# Substitutions in a nanobody against a cytidyltransferase-like protein

An arginine flanked by a glutamate and an aspartate marks one helix of the target, a cytidyltransferase-like domain-containing protein. Beside it, a hydrophobic strand leads into a proline-bearing loop.

Target sequence: MKLVYSYYVLDIVHKGHLLMMKNAKAIAGDDGKLIVGILTDEAVMEKKEKPILSFEERIELASAIKYVDVAVAQETYSPLPNVKRIKPDILMESTSHDEEAIEKAREYMDSINGKVVVLPYFPSQSSKEIKNSIKERS

Starting nanobody: EVQLVESGGGVVQPGGSLRLSCAASGFTISDYFMYWYRQAAGIERELIATISTRGNIAYVDSVKGRFTISRDNSENTMYLQMNSLRAEDTGLYYCARLQRRGNPKMYWGQGTLVTVSS

Backbone model:
């Protein structure tokens, strides 16, 4: 059974999130599982502002998305603590993530014969851009 | 100027094979994450396969075992060998390069058409 791990804030769900999850599930296949890590407020706030939606709301939304087999908390900004516990066959990374962080994840994944797949971030809109657009309308 | 030019598309019967090429100019393909996508009529582009800078390869499950991504660094060209083609493989096939520095961006080729029909 192939395990694929990807992770998100998921504050405002948009097409970019769904495309990433769709691609991650497509890599896992019908017999594989997509595990999605949802960053806690504390995890997000290591690098970004507090999310608008509560963690409970965000993880519940993730669990309702048809591509997601399992949603779990990610308690740090870095995926590595969860990746070390889960030991997925594939870690999904995004172009929105820091290159140094991706390389650290690759080093760990190599040590367990796993793979890192980097996908482009396709924002027609991002959560940040949506929030800014709403503010400008007010 | 970054350019990607796909070629090798055509009309084939189910079960047939095609080899697509993605000739790159303005950059060295081994320095970038490279991708194949396809687009059937009425739907968005879909990921098919990727090759990393270190040569690590991943496929979506629907093409795994039938399609093979490769690159030839001396020709600065990426390939997609497509075997056991099916009607659902019909579409416009794009190669893409990921820009990671600054604002992340995909550079796309123009696409090459693959039609699988009896």
């Amino acid at each position: 059974m192939k395990l694929v791990y990807s992770y998100y804030v998921l504050d405002i769900v948009h097409k970019g999130h769904l495309l990433m999850m769709k691609n991650a599930k497509a890599i896992a296949g019908d017999d594989g599982k997509l595990i999605v890590g949802i960053l806690t407020d504390e995890a997000v706030m290591e690098k970004k502002e507090k999310p608008i939606l509560s963690f409970e709301e965000r993880i519940e939304l993730a669990s309702a998305i048809k591509y997601v087999d399992v949603a779990v908390a990610q308690e740090t900004y870095s995926p590595l603590p969860n990746v070390k516990r889960i030991k997925p066959d594939i870690l999904m990374e995004s172009t929105s993530h820091d290159e140094e962080a991706i390389e650290k994840a690759r080093e760990y994944m190599d040590s367990i014969n796993g793979k890192v797949v980097v996908l482009p971030y396709f924002p027609s809109q991002s959560s940040k851009e949506i929030k800014n657009s709403i503010k400008e309308r007010s | 100027e970054v350019q990607l030019v796909e070629s090798g598309g055509g009309v084939v019967q189910p079960g047939g094979s095609l080899r697509l090429s993605c000739a790159a100019s303005g950059f060295t393909i081994s320095d970038y994450f490279m991708y194949w996508y396809r687009q059937a009529a009425g739907i968005e582009r879909e990921l098919i396969a990727t090759i990393s800078t270190r040569g690590n390869i991943a496929y979506v499950d629907s093409v795994k075992g039938r399609f093979t991504i490769s690159r030839d660094n001396s020709e600065n060209t990426m390939y997609l060998q497509m075997n056991s083609l099916r009607a659902e493989d019909t579409g416009l096939y794009y190669c893409a390069r990921l820009q990671r520095r600054g604002n992340p961006k995909m550079y796309w080729g123009q696409g090459t058409l693959v039609t699988v029909s009896s």

Numbering runs sequentially along each chain, not by an antibody scheme. All structures and effects here come from computational prediction of the interface, not from measurement.

## Trial 1: T50D

The binder's T50, in CDR2, grazes target V117. Aspartate here is predicted to bind worse than the start. The variant has no reliable pose, but a charge beside the hydrophobic strand is plausibly costly.

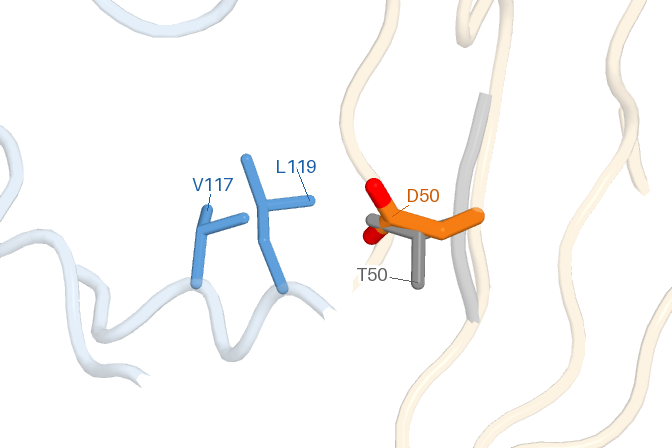
T50D overlaid on the earlier pose, with the old side chain gray, the new one orange, and target V117 and L119 blue. Only one of the repeated predictions is pictured each time, with dashes for its possible hydrogen bonds; some don't hold up in repeat predictions, and the text doesn't count them.

## Trial 2: F33M/R100Y

F33 in CDR1 rests against target V118, while R100 in CDR3 forms a salt bridge with target E99. The pair is expected to reduce affinity. The modelled placement is uncertain, and neither substitution can be blamed alone.

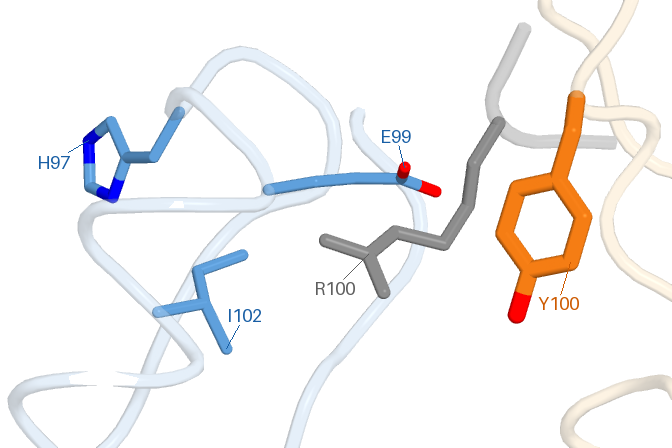
R100Y overlaid on the earlier pose, with target H97, E99 and I102.

## Trial 3: P104S

P104 in CDR3 leans on target T95. Serine is predicted to be neutral, so the start remains the best design so far. S104 holds no consistent contact and the pose shifts, suggesting that the proline's packing contributes little.

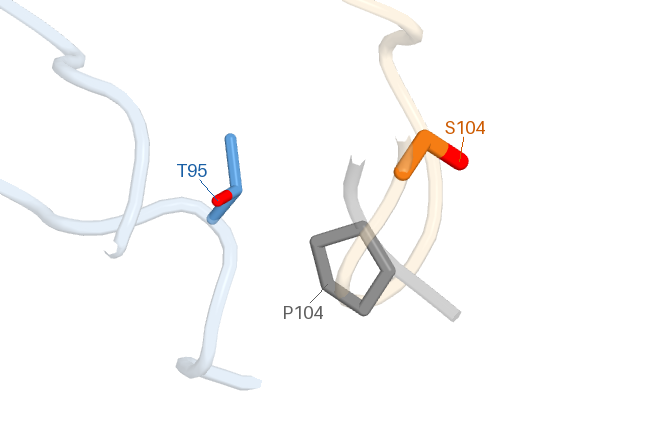
P104S with target T95.

## Trial 4: Y35F/R100T

Y35 in CDR1 hydrogen-bonds to the backbone of target V118 and lies against L119 and P120; binder R100 pairs with target E99. The predicted effect is negative, and no dependable pose emerges. Losing either the tyrosine hydroxyl or the positive charge could be responsible.

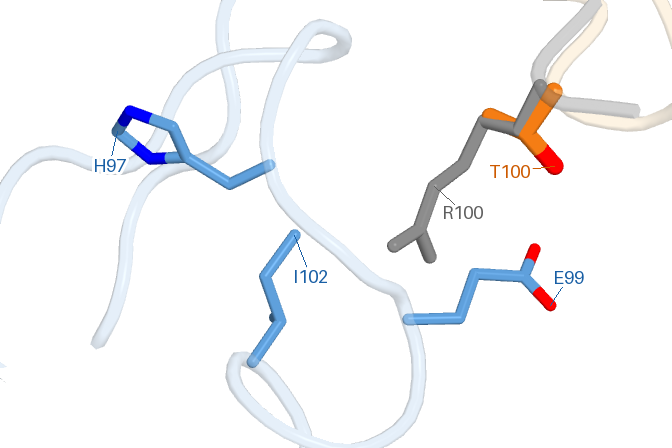
R100T superimposed on the earlier pose, with target H97, E99 and I102.

## Trial 5: Y35N/I57P

Binder Y35, bonded to target V118, changes together with CDR2's I57, whose backbone hydrogen-bonds to target K115. This combination is predicted to be deleterious. Its geometry is unresolved, but asparagine lacks tyrosine's reach and proline lacks an amide hydrogen, so either might loosen the hold on the strand.

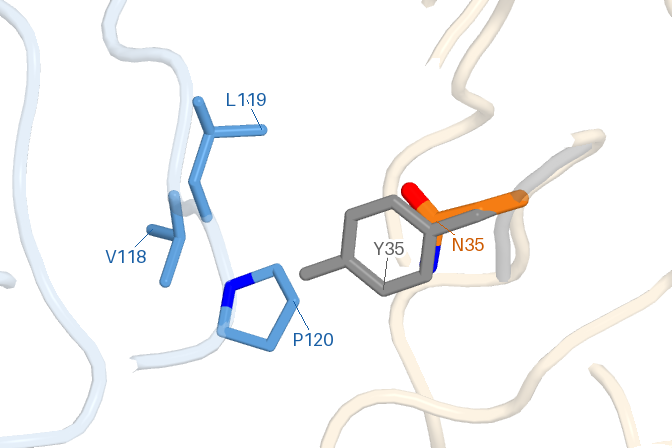
Y35N overlaid on the earlier pose, with target V118, L119 and P120.

## Trial 6: F33W

Binder F33 contacts target V118. Tryptophan is expected to enhance affinity greatly, and this variant becomes the best design so far. W33 covers both V117 and V118, although binder R100 loses its packing against target E99. The larger ring probably buries more of the hydrophobic strand.

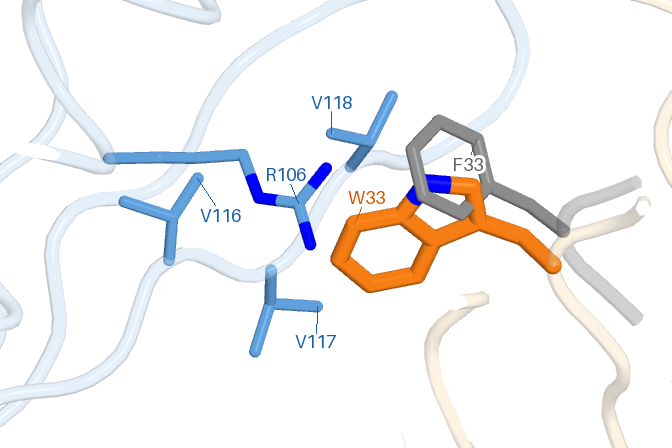
F33W with target R106, V116, V117 and V118.

## Trial 7: R54N

In the W33 design, CDR2's R54 forms salt bridges with target E103 and D110 while lying against the like-charged R106 between them. The asparagine variant is predicted to bind worse. N54 only brushes R106, suggesting that arginine's salt bridges outweigh the repulsion.

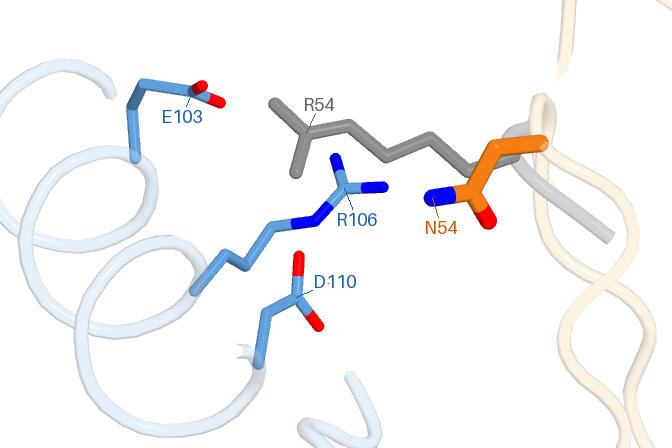
R54N with target E103, R106 and D110.

## Trial 8: R100N

Binder R100 now makes only glancing contact with target T95, E99, I102 and V118. The predicted effect of asparagine is negative. N100 just reaches E99, and such faint contacts do not explain the loss; longer-range attraction to the helix's glutamates may matter.

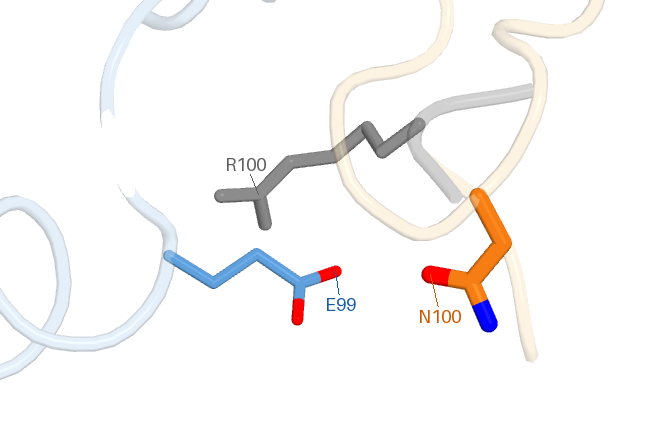
R100N with target E99, the earlier binder overlaid on the new pose.

## Trial 9: A58D

A58 in CDR2 lightly touches target V117. Aspartate is predicted to be strongly deleterious. No trustworthy pose results, but the likely cost is stripping water from a carboxylate in nonpolar surroundings.

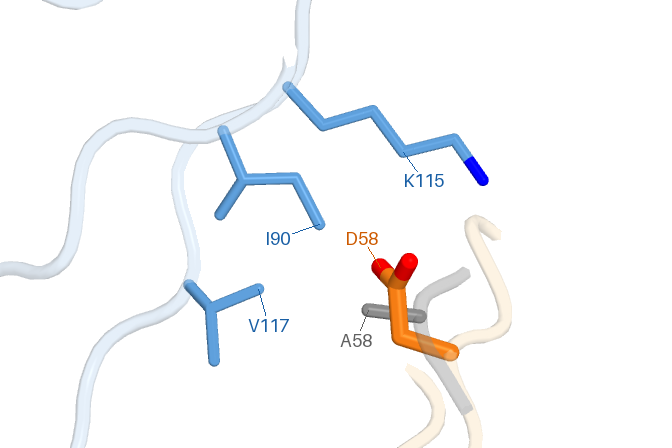
A58D with target I90, K115 and V117.

## Trial 10: T53D/M106F

T53 in CDR2 skims target R106, and M106 in CDR3 sits against target P120. Together the substitutions are predicted to be beneficial, and both are carried forward with W33. D53 forms a salt bridge with target R106, binder F106 spans target P120 and P123, and framework W108 gains contact with P123. Charge pairing and aromatic packing against prolines could each help; the trial does not separate them.

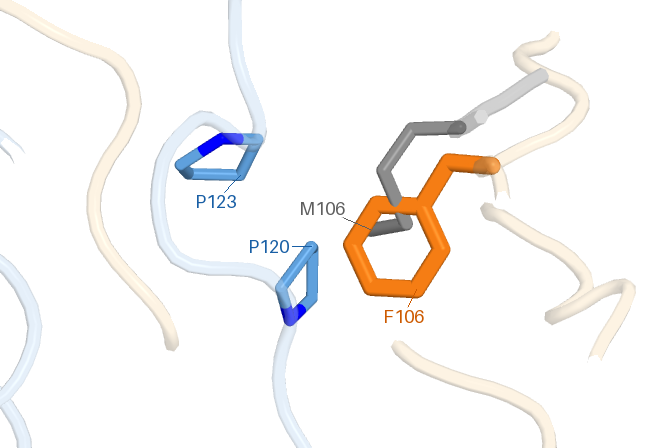
M106F with target P120 and P123.

## Trial 11: R54H/A58M

Binder R54 bridges target E103 and D110, while binder A58 scarcely reaches target V117. Relative to the best design so far, the pair is expected to reduce affinity. H54 hydrogen-bonds to target R106 but loses the salt bridges. M58 contacts target I27, I90, K115 and V117, while binder W33 and T50 lose packing against V116 and V117, respectively. Lost charge pairing, crowding by methionine, or both could account for this.

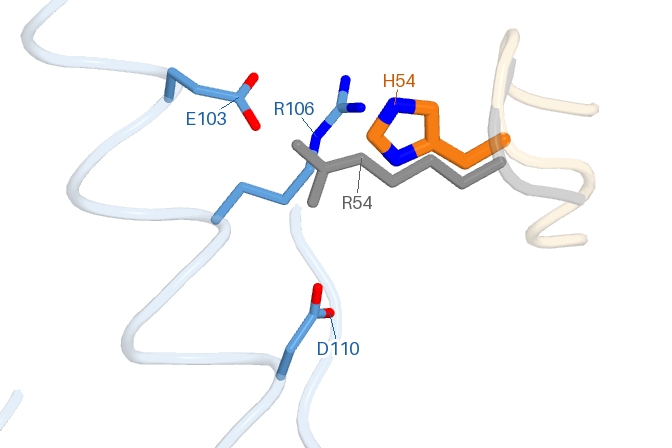
R54H with target E103, R106 and D110.

## Trial 12: Y59K

Y59 in CDR2 has marginal contact with target I27. Lysine leaves predicted binding essentially unchanged and is not kept. K59 is just as peripheral, which probably explains the tolerance.

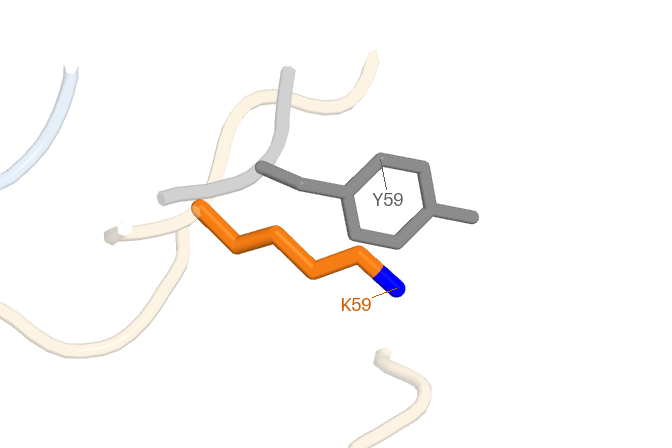
Y59K, with no target residue near enough to draw.

## Trial 13: S52N/R54N

S52 in CDR2 grazes target R106, and binder R54 pairs with target E103 and D110. This variant is predicted to bind far worse. Both asparagines make only faint contact, and the pose shifts: binder Y35 loses its packing on target L119, and binder F106 and W108 lose theirs on P123. The predicted drop exceeds that for R54N alone, but the background also differs, so S52N is not necessarily the cause.

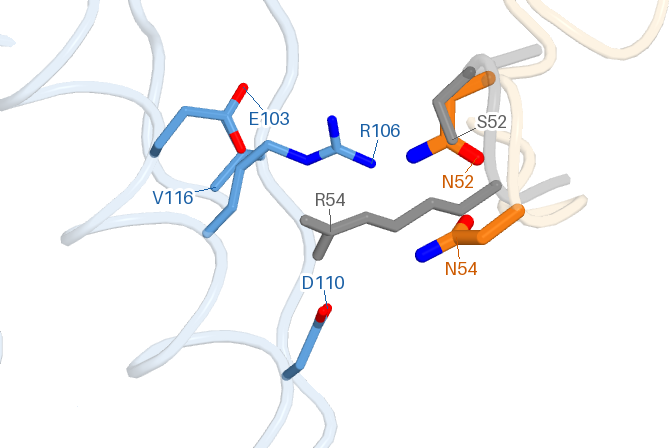
S52N/R54N with target E103, R106, D110 and V116.

## Trial 14: A58V

Binder A58, at the edge of target V117, becomes valine. The predicted effect is positive, and V58 joins the best design so far. It nestles against target I27, I90, K115 and V117, and the backbone of framework L47 gains a hydrogen bond to target N23. A compact hydrophobic group seems to fill this space without aspartate's charge or methionine's length, though methionine is not assessed alone.

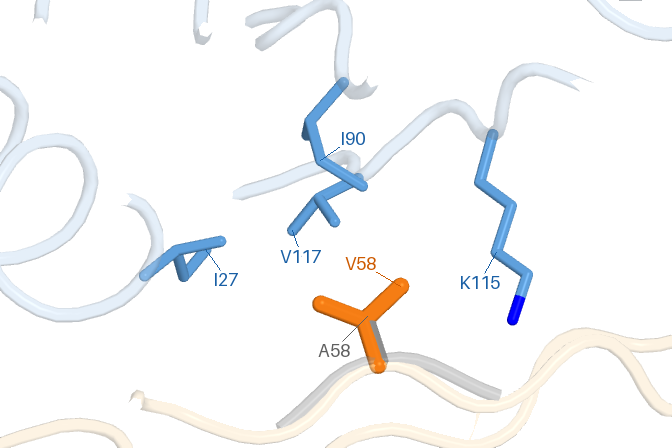
A58V with target I27, I90, K115 and V117.

## Trial 15: P104S

In the V58 design, binder P104 still rests on target T95. Serine is again predicted to be neutral, and proline stays. S104 skims target T95 and P120, and the bond from binder L47 to target N23 disappears, so neither that bond nor the proline appears essential.

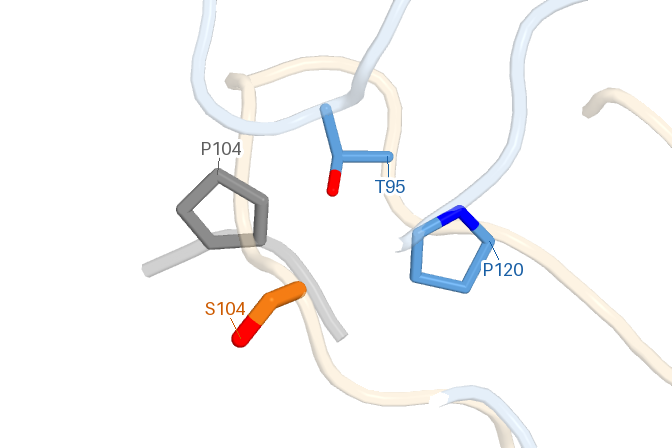
P104S with target T95 and P120.

## Trial 16: Y35D

Binder Y35 hydrogen-bonds to the backbone of target V118 and presses against L119. Aspartate is expected to reduce affinity sharply. D35 hardly reaches L119, and binder W108 trades its hydrogen bond and packing at target P123 for contact with F122. A short, charged side chain probably can neither reach the strand's backbone nor cover its nonpolar surface.

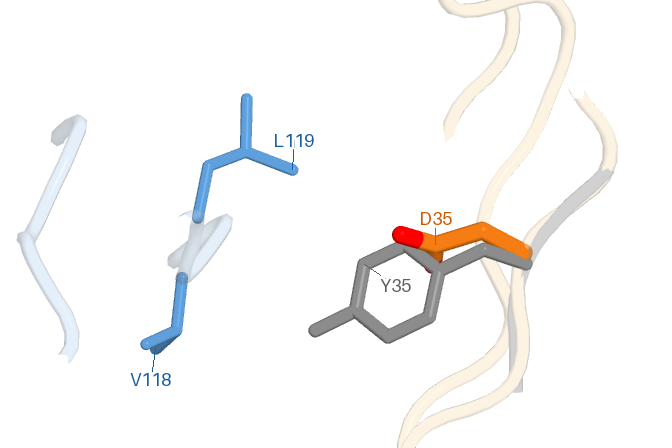
Y35D with target V118 and L119.

## What the target wants from a binder

The best design overall is the trial 14 variant, F33W/T53D/A58V/M106F. It is predicted to bind far better than the start, with a confidently modelled interface.

Final sequence: EVQLVESGGGVVQPGGSLRLSCAASGFTISDYWMYWYRQAAGIERELIATISDRGNIVYVDSVKGRFTISRDNSENTMYLQMNSLRAEDTGLYYCARLQRRGNPKFYWGQGTLVTVSS

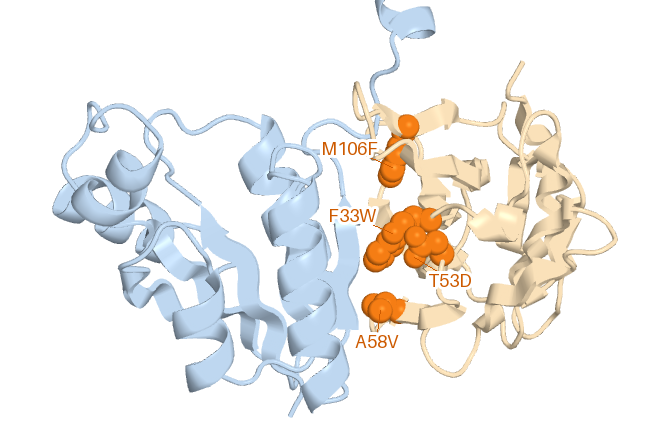
The final complex, with the target pale blue, the binder pale orange, and side chains that differ from the start as orange spheres.

Along the target's K115–L119 strand, the predictions favor a large aromatic at binder position 33, tyrosine at 35 for its backbone hydrogen bond and packing, and a compact hydrophobic residue at 58. At the target helix bearing E103, R106 and D110, they favor complementary charges: binder R54 reaches both acids, and R100 pairs with E103 in the final model. Binder D53 opposite target R106 and binder F106 over target P120 and P123 are favored as a pair. Binder positions 59 and 104 tolerate the substitutions tried.

The predictions argue against aspartate at binder positions 35, 50 and 58, which face the hydrophobic strand, and against exchanging the long, charged arginines at 54 and 100 for shorter, neutral side chains.